Substitutions in a minibinder against a Nocardia AraC/XylS-type protein

The target is an HTH araC/xylS-type domain-containing protein from Nocardia sp. MDA0666.

Target sequence: MVRSLVRQVGELHAGHGDWTAVDFAVAYSSALVLLDGALNHDRTRVAAGGRYANLAARAREVMEIHAGDSRLTPDAVAGLCGCSRRTLHSALTEATGLAPAALLRTIRLDRARRRLSSPLPVDMDTVAHQAGFTTTRRFREAFQRRYGRSPEQMRAELYGP

Starting binder sequence: MEEEEVTEDELEDMEISLKVMAEIEEDLAKRVEESGGNDEELLEALRLIREMRSDFREFVERAREELEQ

Folding the sequences together gives this model.
Amino acid sequence: MVRSLVRQVGELHAGHGDWTAVDFAVAYSSALVLLDGALNHDRTRVAAGGRYANLAARAREVMEIHAGDSRLTPDAVAGLCGCSRRTLHSALTEATGLAPAALLRTIRLDRARRRLSSPLPVDMDTVAHQAGFTTTRRFREAFQRRYGRSPEQMRAELYGP
Amino acid sequence: MEEEEVTEDELEDMEISLKVMAEIEEDLAKRVEESGGNDEELLEALRLIREMRSDFREFVERAREELEQ
């Protein structure tokens, strides 16, 4: 078990040359959770089906409720959940493989995608800000990265010009 | 085309990940000591985490410099 996980982590490490800073951080965080779990699973992990399962569920709920507010940060999520930023990080990476900022961005992008699926007229600046992004440029970059196409392209694919 | 810029919140996540890596390395080093240095699987895990921490620290430093611009 440990040898297989060490090999998997080593393959992620070897493959990082073409990745963005965000991809690298996500991949390393995910690999570290797997490695830590493999090394500690017979001491502590068994106790509750995940040490932080209830916290992770609450944090995801807080994120879903408040994602549209650009002022929501991972620190604010931790505060609303009554835990430290460090504990939030551990809980969410264990449950989802994503660190808090990456998960919040994913939730925001999903909200934006759902808005783009509406037949109502869209303005991309409005979509970006309602999804919780501070700038439309960052929204477009994150959207392109997650979905492989710009928000405008995705909208055109659904409804045509 | 351009890589997505790292945000302050993402940088803080990376900083926390570095701290987690340090804790794993310390735990692995302790386990290696307890095994008398004879567990090849633990030795390889310790070597890997040290390499990953070194590379990730460099990556985080670059991200920090870019954010400061």
């Amino acid at each position: 078990m440990v040898r297989s996980l060490v090999r998997q982590v080593g393959e992620l490490h070897a493959g990082h040359g073409d990745w963005t800073a965000v991809d690298f951080a996500v991949a390393y965080s995910s690999a570290l959770v797997l490695l830590d779990g493999a090394l500690n699973h017979d001491r502590t992990r068994v106790a509750a089906g995940g040490r932080y399962a209830n916290l992770a569920a609450r944090a995801r709920e807080v994120m879903e409720i408040h994602a549209g507010d650009s002022r929501l940060t991972p620190d604010a999520v931790a505060g609303l959940c009554g835990c430290s930023r460090r504990t939030l990080h551990s809980a969410l990476t264990e449950a989802t493989g994503l660190a808090p900022a990456a998960l919040l961005r994913t939730i925001r992008l999903d909200r934006a995608r759902r808005r783009l699926s509406s037949p109502l007229p869209v303005d991309m600046d409005t979509v970006a800000h309602q999804a919780g992004f501070t700038t439309t440029r960052r929204f477009r970059e994150a959207f392109q990265r997650r979905y492989g196409r710009s928000p405008e392209q995705m909208r055109a694919e659904l409804y045509g010009p | 085309m351009e890589e997505e810029e790292v945000t302050e919140d993402e940088l803080e996540d990376m900083e926390i990940s570095l701290k987690v890596m340090a804790e794993i390395e310390e735990d692995l080093a302790k386990r290696v000591e307890e095994s008398g240095g004879n567990d090849e699987e633990l030795l390889e895990a310790l070597r890997l985490i040290r390499e990953m921490r070194s590379d990730f620290r460099e990556f985080v430093e670059r991200a920090r410099e870019e954010l400061e611009q």

Every structure and outcome described here is a computational prediction, not a measurement.

In round 1, E4K+M14P+L48E underperforms the starting design in silico by a wide margin, yielding no reliable complex. Originally, binder E4 forms a salt bridge with target R105, M14 lies against target A21 and A25, and L48 covers target V6, V9 and G10. A charge reversal, a proline within helix 1 and a carboxylate on a nonpolar patch could each be responsible. The starting sequence remains the working design.

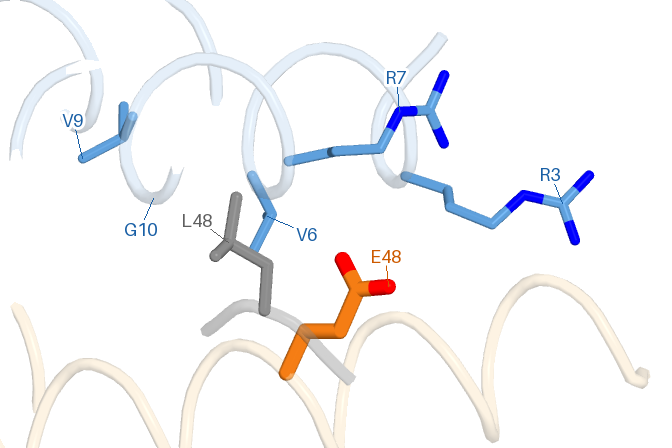
L48E near target V6, V9 and G10, with the old side chain gray, the new one orange and target residues blue. Only one of the repeated predictions is pictured each time, with dashes for its possible hydrogen bonds; only those that persist from model to model count as bonds in the text.

Round 2 tests V6E+E10M+S17H+M52Y, which also underperforms heavily in silico and cannot be placed with confidence. Binder V6 only grazes the target, but methionine cannot keep the E10 salt bridge to target R105. Histidine may crowd the site where S17 hydrogen-bonds to target S29 and H89, and tyrosine may be too rigid to replace M52 among target V9, H13, Y28 and L32.

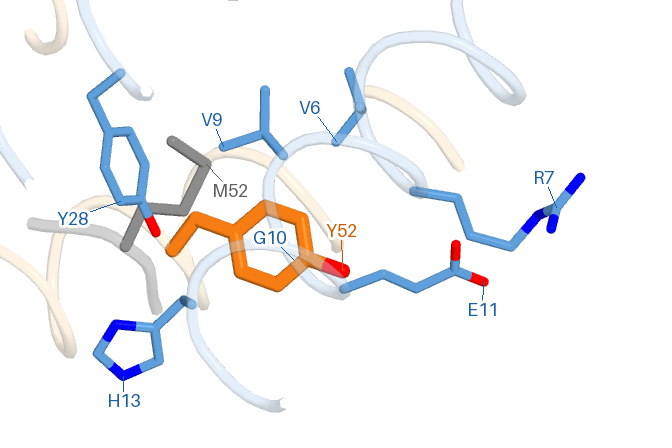
M52Y with target V9, H13, Y28 and neighboring residues.

E2N+E10D, in round 3, outperforms the working design in silico and replaces it. Binder position 2 makes no lasting contact before or after. D10 keeps the salt bridge to target R105 with a shorter side chain, and binder E4 gains contact with target V22. Aspartate may hold the charge with less flexibility, although neither substitution is tested alone.

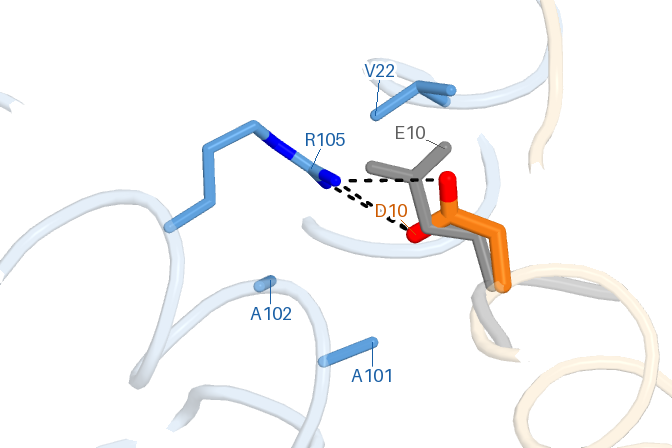
E10D beside target V22, A101, A102 and R105.

In round 4, E4N+D10Y+E41D+F59L underperforms severely in silico, with no dependable binding mode. It removes the acids that pair with target R105 and, in the case of binder E4, also R145. It further shortens E41, which rests against target V2 and R3, and takes away the F59 ring beside target A21 and F24. The lost charge pairing is a plausible cause, and the variant is discarded.

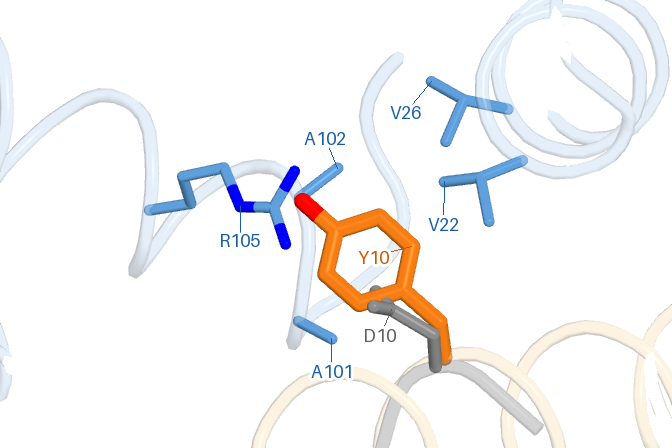
D10Y among target V22, V26, A102 and R105.

Round 5 introduces M14I+V20E+A45Q+I49L and underperforms greatly in silico, again without a trustworthy complex. Binder M14 sits against target A21 and A25, where branched isoleucine may fit poorly. V20, A45 and I49 only skim target R86, V6 and L32, respectively, so the old contacts say little about why the loss is so large.

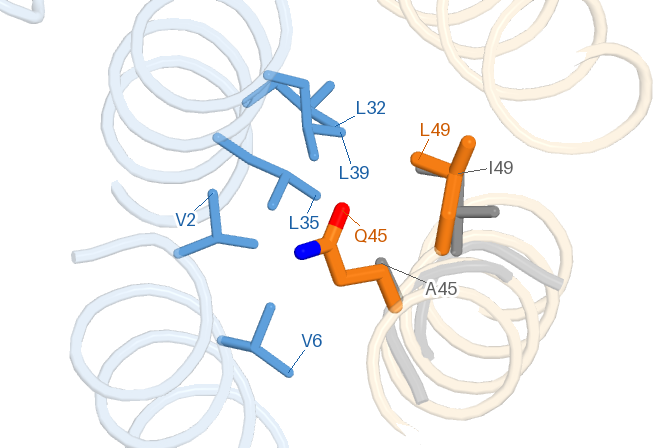
A45Q+I49L near target V6, L32, L35 and L39, with the variant overlaid on the earlier design's pose.

M1P+E12A+M21I+F59V performs on a par with the working design in silico in round 6 and is not adopted. Binder position 1 stays free, A12 gives up the salt bridge to target R85, and I21 keeps target L32 but loses Y28. V59 still meets target A21 and F24, while binder E4 leaves target V22. Because E12 also lies near the acidic target D75, relief of repulsion may offset its lost bridge.

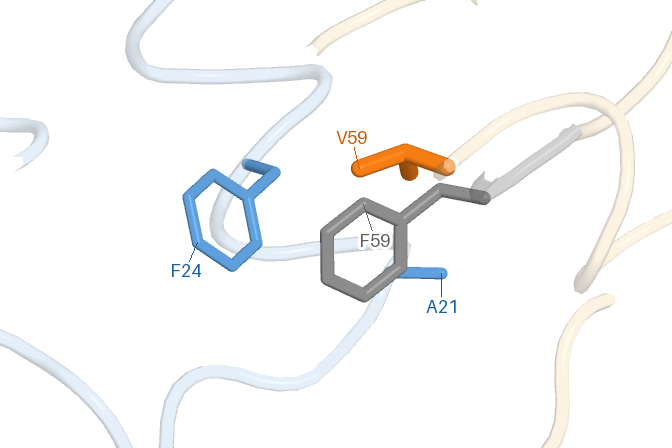
F59V next to target A21 and F24.

In round 7, S17T+D55N underperforms in silico and is set aside. Binder positions 17 and 55 lose their hydrogen bonds to target H89 and H13, respectively, retaining only light contacts. The binder also moves: its E4 and E5 lose salt bridges to target R105 and R137, while E8 pairs with target R137 and R138 and E5 hydrogen-bonds to R145 through the backbone. The loss may reflect this rearrangement more than either side chain itself.

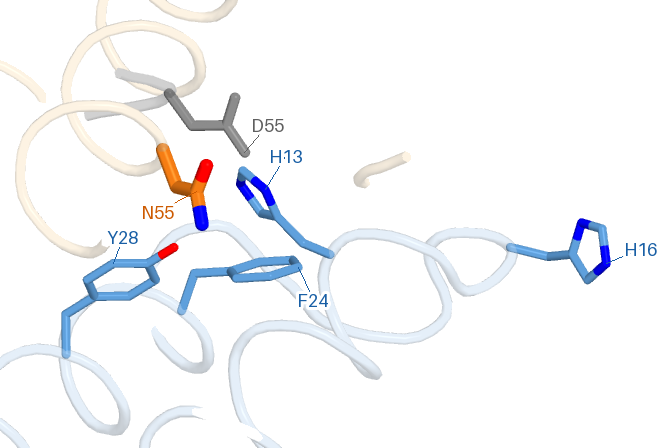
D55N with target H13, H16, F24 and Y28.

Round 8, D9Y+D13F+I16Y, underperforms drastically in silico and gives no credible docked structure. Binder D9 contacts target P74 and R85, and I16 lies across target R85, R86 and H89. D13 forms a salt bridge with target R85 and a hydrogen bond to the A101 backbone, neither of which a phenyl ring can supply. Aromatic bulk probably also crowds this closely fitted polar site.

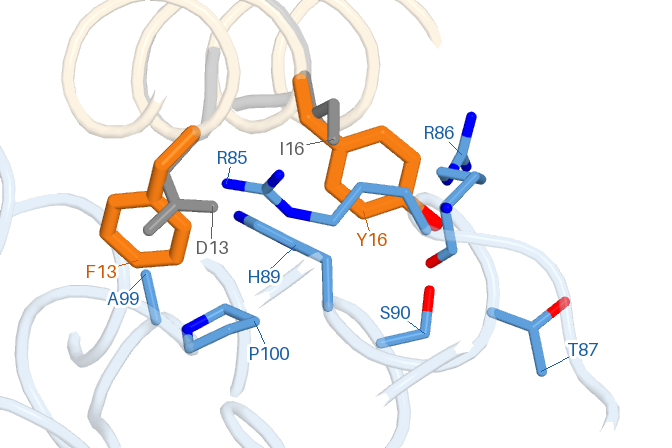
D13F+I16Y near target R85, R86, H89 and A99, with the variant superposed on the earlier design's pose.

The round 9 variant, E5Q+E12L+D27E+R31E, underperforms in silico and is dropped. Binder Q5 loses the salt bridge to target R137, and L12 stays against target R85 without pairing with its charge. E27 brings negative charge near target D36, while E31 loses the hydrogen bonds that arginine makes to the target L39 backbone and N40. Lost polar bonds and added repulsion probably combine.

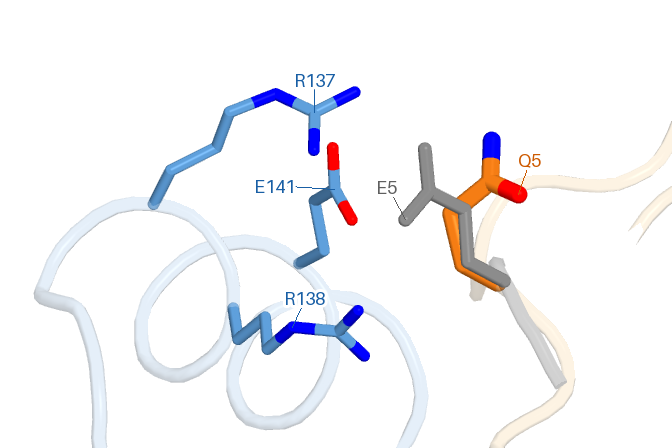
E5Q beside target R137, R138 and E141.

With E3L+I16Y+V20A in round 10, the binder underperforms markedly in silico and has no well-defined placement. Binder E3 and V20 only brush target E141 and R86, whereas I16 is seated against target R85, R86 and H89. I16Y is shared with round 8, making tyrosine at this site the leading suspect, though it is never isolated.

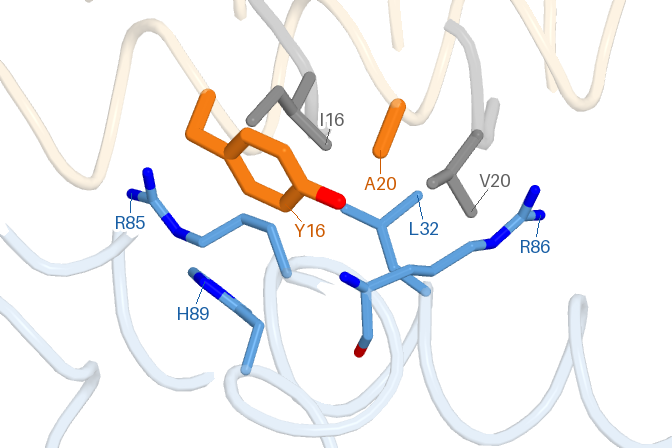
I16Y+V20A with target L32, R85, R86 and H89.

Round 11 applies E4V+D13G+I16N, which underperforms by a large margin in silico and yields no reliable complex. Valine cannot keep binder E4's salt bridges to target R105 and R145. Glycine removes the D13 carboxylate from target R85 and may loosen helix 1, and asparagine replaces the nonpolar surface that I16 offers target R85, R86 and H89. Smaller residues at 13 and 16 thus fare no better here than the aromatic ones.

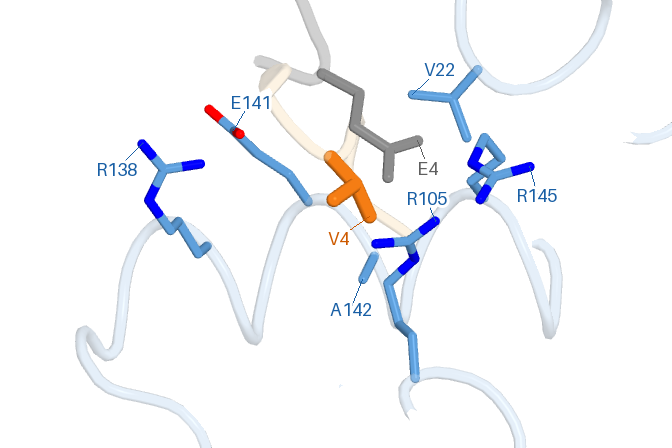
E4V near target V22, R105 and R145, with the variant overlaid on the earlier design's pose.

In round 12, E3R+D9E+E41L roughly matches the working design in silico and is not carried forward. Binder R3 only grazes target W19 and R145. E9 keeps the aspartate's contacts and adds target T73, while L41 loses target V2 and R3. Elsewhere, gains at target A21, F24 and H89 appear to balance losses at V22, L32 and D36.

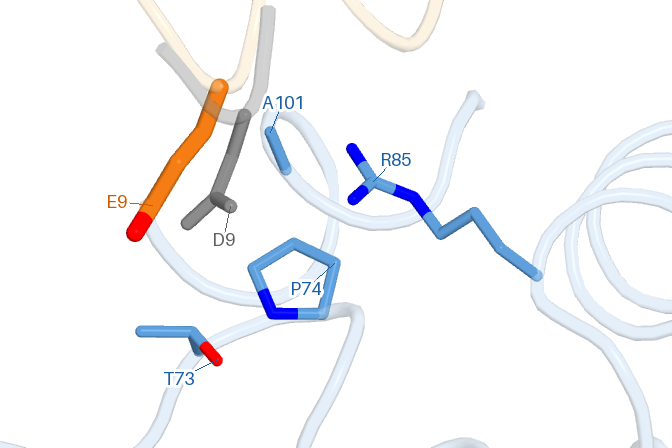
D9E with target T73, P74, R85 and A101.

V6I+S17D+F59A underperforms substantially in silico in round 13. Binder I6 remains peripheral, D17 loses serine's hydrogen bond to target H89, and A59 keeps target F24 but not A21. The binder is displaced much as in round 7, with its E8 taking up target R137 and R138 as E4 and E5 lose their bridges. An unpaired carboxylate near target A25 and L32 may be costly, as may the smaller surface at binder position 59.

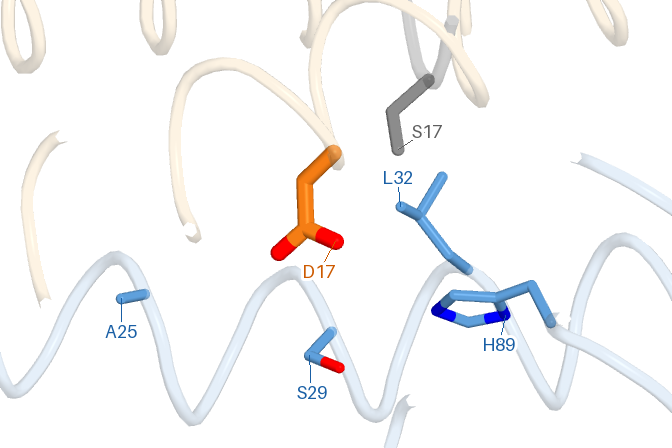
S17D among target A25, S29, L32 and H89.

Round 14 tries K19R+F59L, which underperforms in silico and is not kept. Binder K19 has no persistent partner, but R19 brings its positive charge close to target R86. L59 preserves the contacts with target A21 and F24, and binder E4 loses target V22. Repulsion between the arginines is the more evident explanation, although the leucine may contribute.

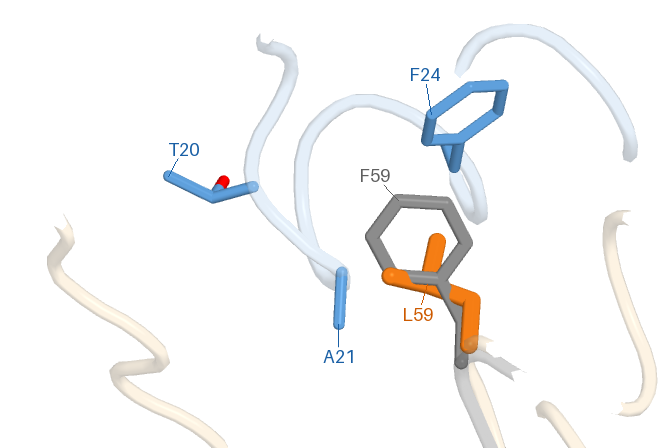
F59L beside target T20, A21 and F24.

In round 15, K19E+V20K+D55N+F59V outperforms the working design in silico and takes its place. Binder E19 forms a salt bridge with target R86, K20 lies along target H89, and D13 gains a backbone hydrogen bond to that histidine. V59 retains target A21 and F24. The gain survives the loss of binder position 55's hydrogen bond to target H13, E4's contacts with target V22 and R105, and I24's with target D36. Together with round 14, this suggests that target R86 favors an acid opposite it, though the credit cannot be divided.

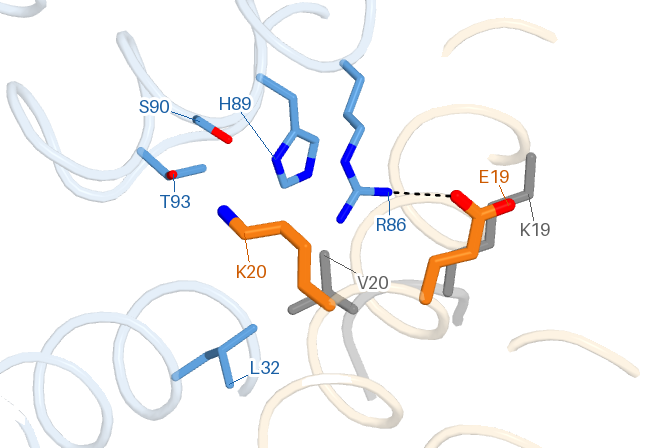
V20K+K19E with target R86, H89, S90 and T93.

E12Q+D13H+E23K+N55D, the round 16 variant, underperforms sharply in silico, and no convincing complex emerges. Binder E12 and D13 can no longer form their salt bridges with target R85, and E23K turns a partner of target R86 into another positive charge. N55D merely restores the starting residue near target H13, so stripping acids from the arginine pair is the likelier cause.

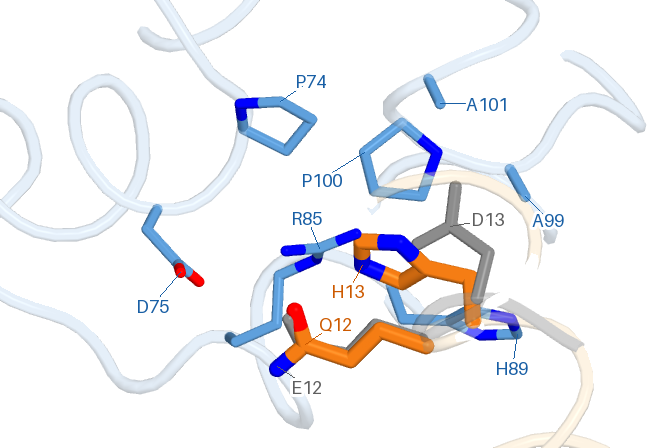
D13H+E12Q near target D75, R85, H89 and A101, with the variant superposed on the earlier design's pose.

Round 17 brings E3F+S17T+I24M, which outperforms in silico and becomes the working design. Binder F3 meets target A21, where the glutamate had no stable contact; M1 settles against target A21 and F24, and N2 forms a backbone-to-backbone hydrogen bond with target W19. T17 adds contact with target S29 and, unlike in round 7, keeps the hydrogen bond to H89. M24 extends beyond target L32 to L35 and D36. An anchored N-terminus and broader nonpolar coverage may both help.

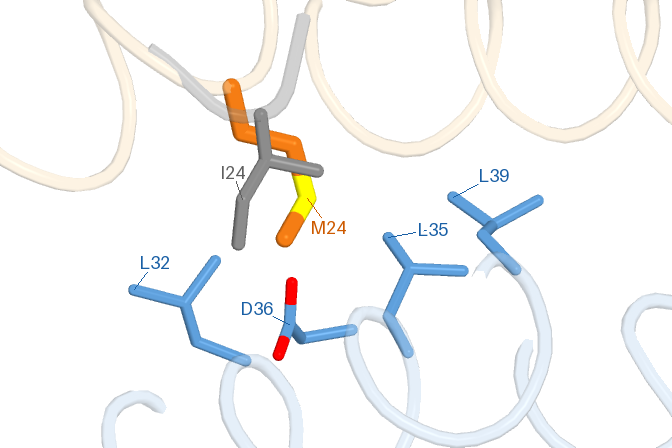
I24M against target L32, L35, D36 and L39.

In round 18, T17S+E44L+L48R underperforms in silico and is rejected. Binder S17 hydrogen-bonds to target S29 and H89, and L44 adds target V6 to its contact with R3. However, R48 keeps only target V6, giving up L5, V9 and L35. Binder I49 and M52 lose target L35 and A31, and the N2 bond to target W19 disappears. As in round 1, a charge at position 48 probably suits this hydrophobic patch poorly.

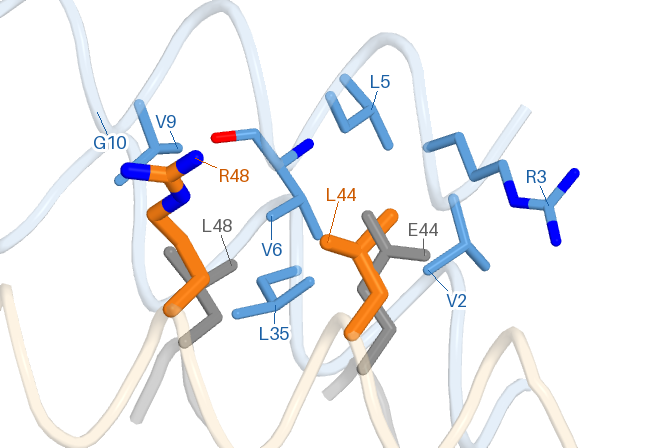
L48R+E44L with target R3, L5, V6, V9 and L35.

Round 19 tests E4Y+D13S+K20H+R47W, which underperforms strongly in silico despite new contacts. Binder Y4 reaches target V22, R105, A142 and R145, H20 keeps a hydrogen bond to target S90 while touching H89, and W47 rests on target V6. However, S13 offers only a hydrogen bond to target R85, losing the salt bridge and the contacts with H89, A99 and A101. Binder M1 also leaves the target, and N2 loses its bond to target W19. These losses apparently outweigh the added aromatic surface.

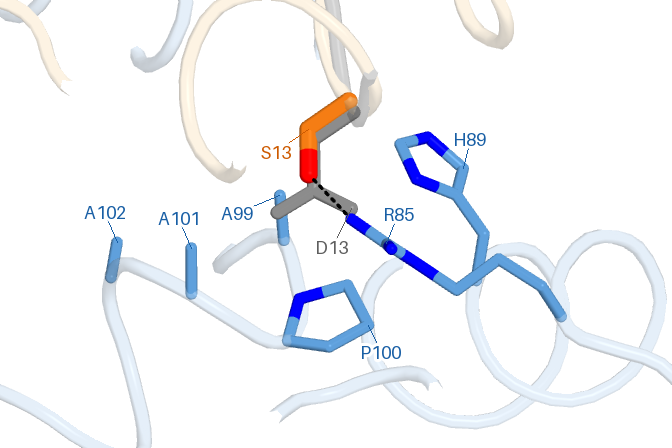
D13S near target R85, H89, A99 and A101.

The best design is that of round 17, which carries E2N+E3F+E10D+S17T+K19E+V20K+I24M+D55N+F59V. It far outperforms the starting design in silico, and its interface is predicted with confidence.

Final binder sequence: MNFEEVTEDDLEDMEITLEKMAEMEEDLAKRVEESGGNDEELLEALRLIREMRSNFREVVERAREELEQ

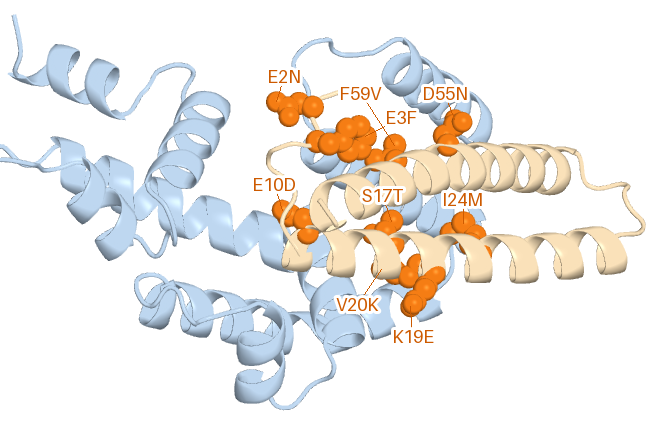
The whole final complex, with the target pale blue, the binder pale orange and side chains that differ from the start as orange spheres.

The predictions favor a binder that meets the target's arginines with acids: D10 for target R105, D13 for R85, and E19 and E23 for R86. D13 appears especially important, since it also engages target H89, A99 and the A101 backbone, and every variant replacing it fares much worse, albeit always alongside other substitutions. Nearby, the models favor isoleucine at binder position 16 and a small hydroxyl side chain at 17 to hydrogen-bond with target H89.

The rest of the predicted interface is largely hydrophobic. Binder M14 covers target A21, V22 and A25; M21, M52 and F56 gather around target Y28; and M24, L28, L48 and I49 line the surface formed by target L5, V6, V9, L32, L35 and L39. At the edges, binder M1 and F3 cover target A21, and R31 donates hydrogen bonds to target L39 and N40. Binder positions 12 and 59 appear to tolerate alanine and valine, respectively. The predictions disfavor charge at binder position 48, tyrosine at 16, aspartate at 17, positive charge at 19 or 23 facing target R86, and gaining peripheral aromatic contacts at the expense of the D13 network.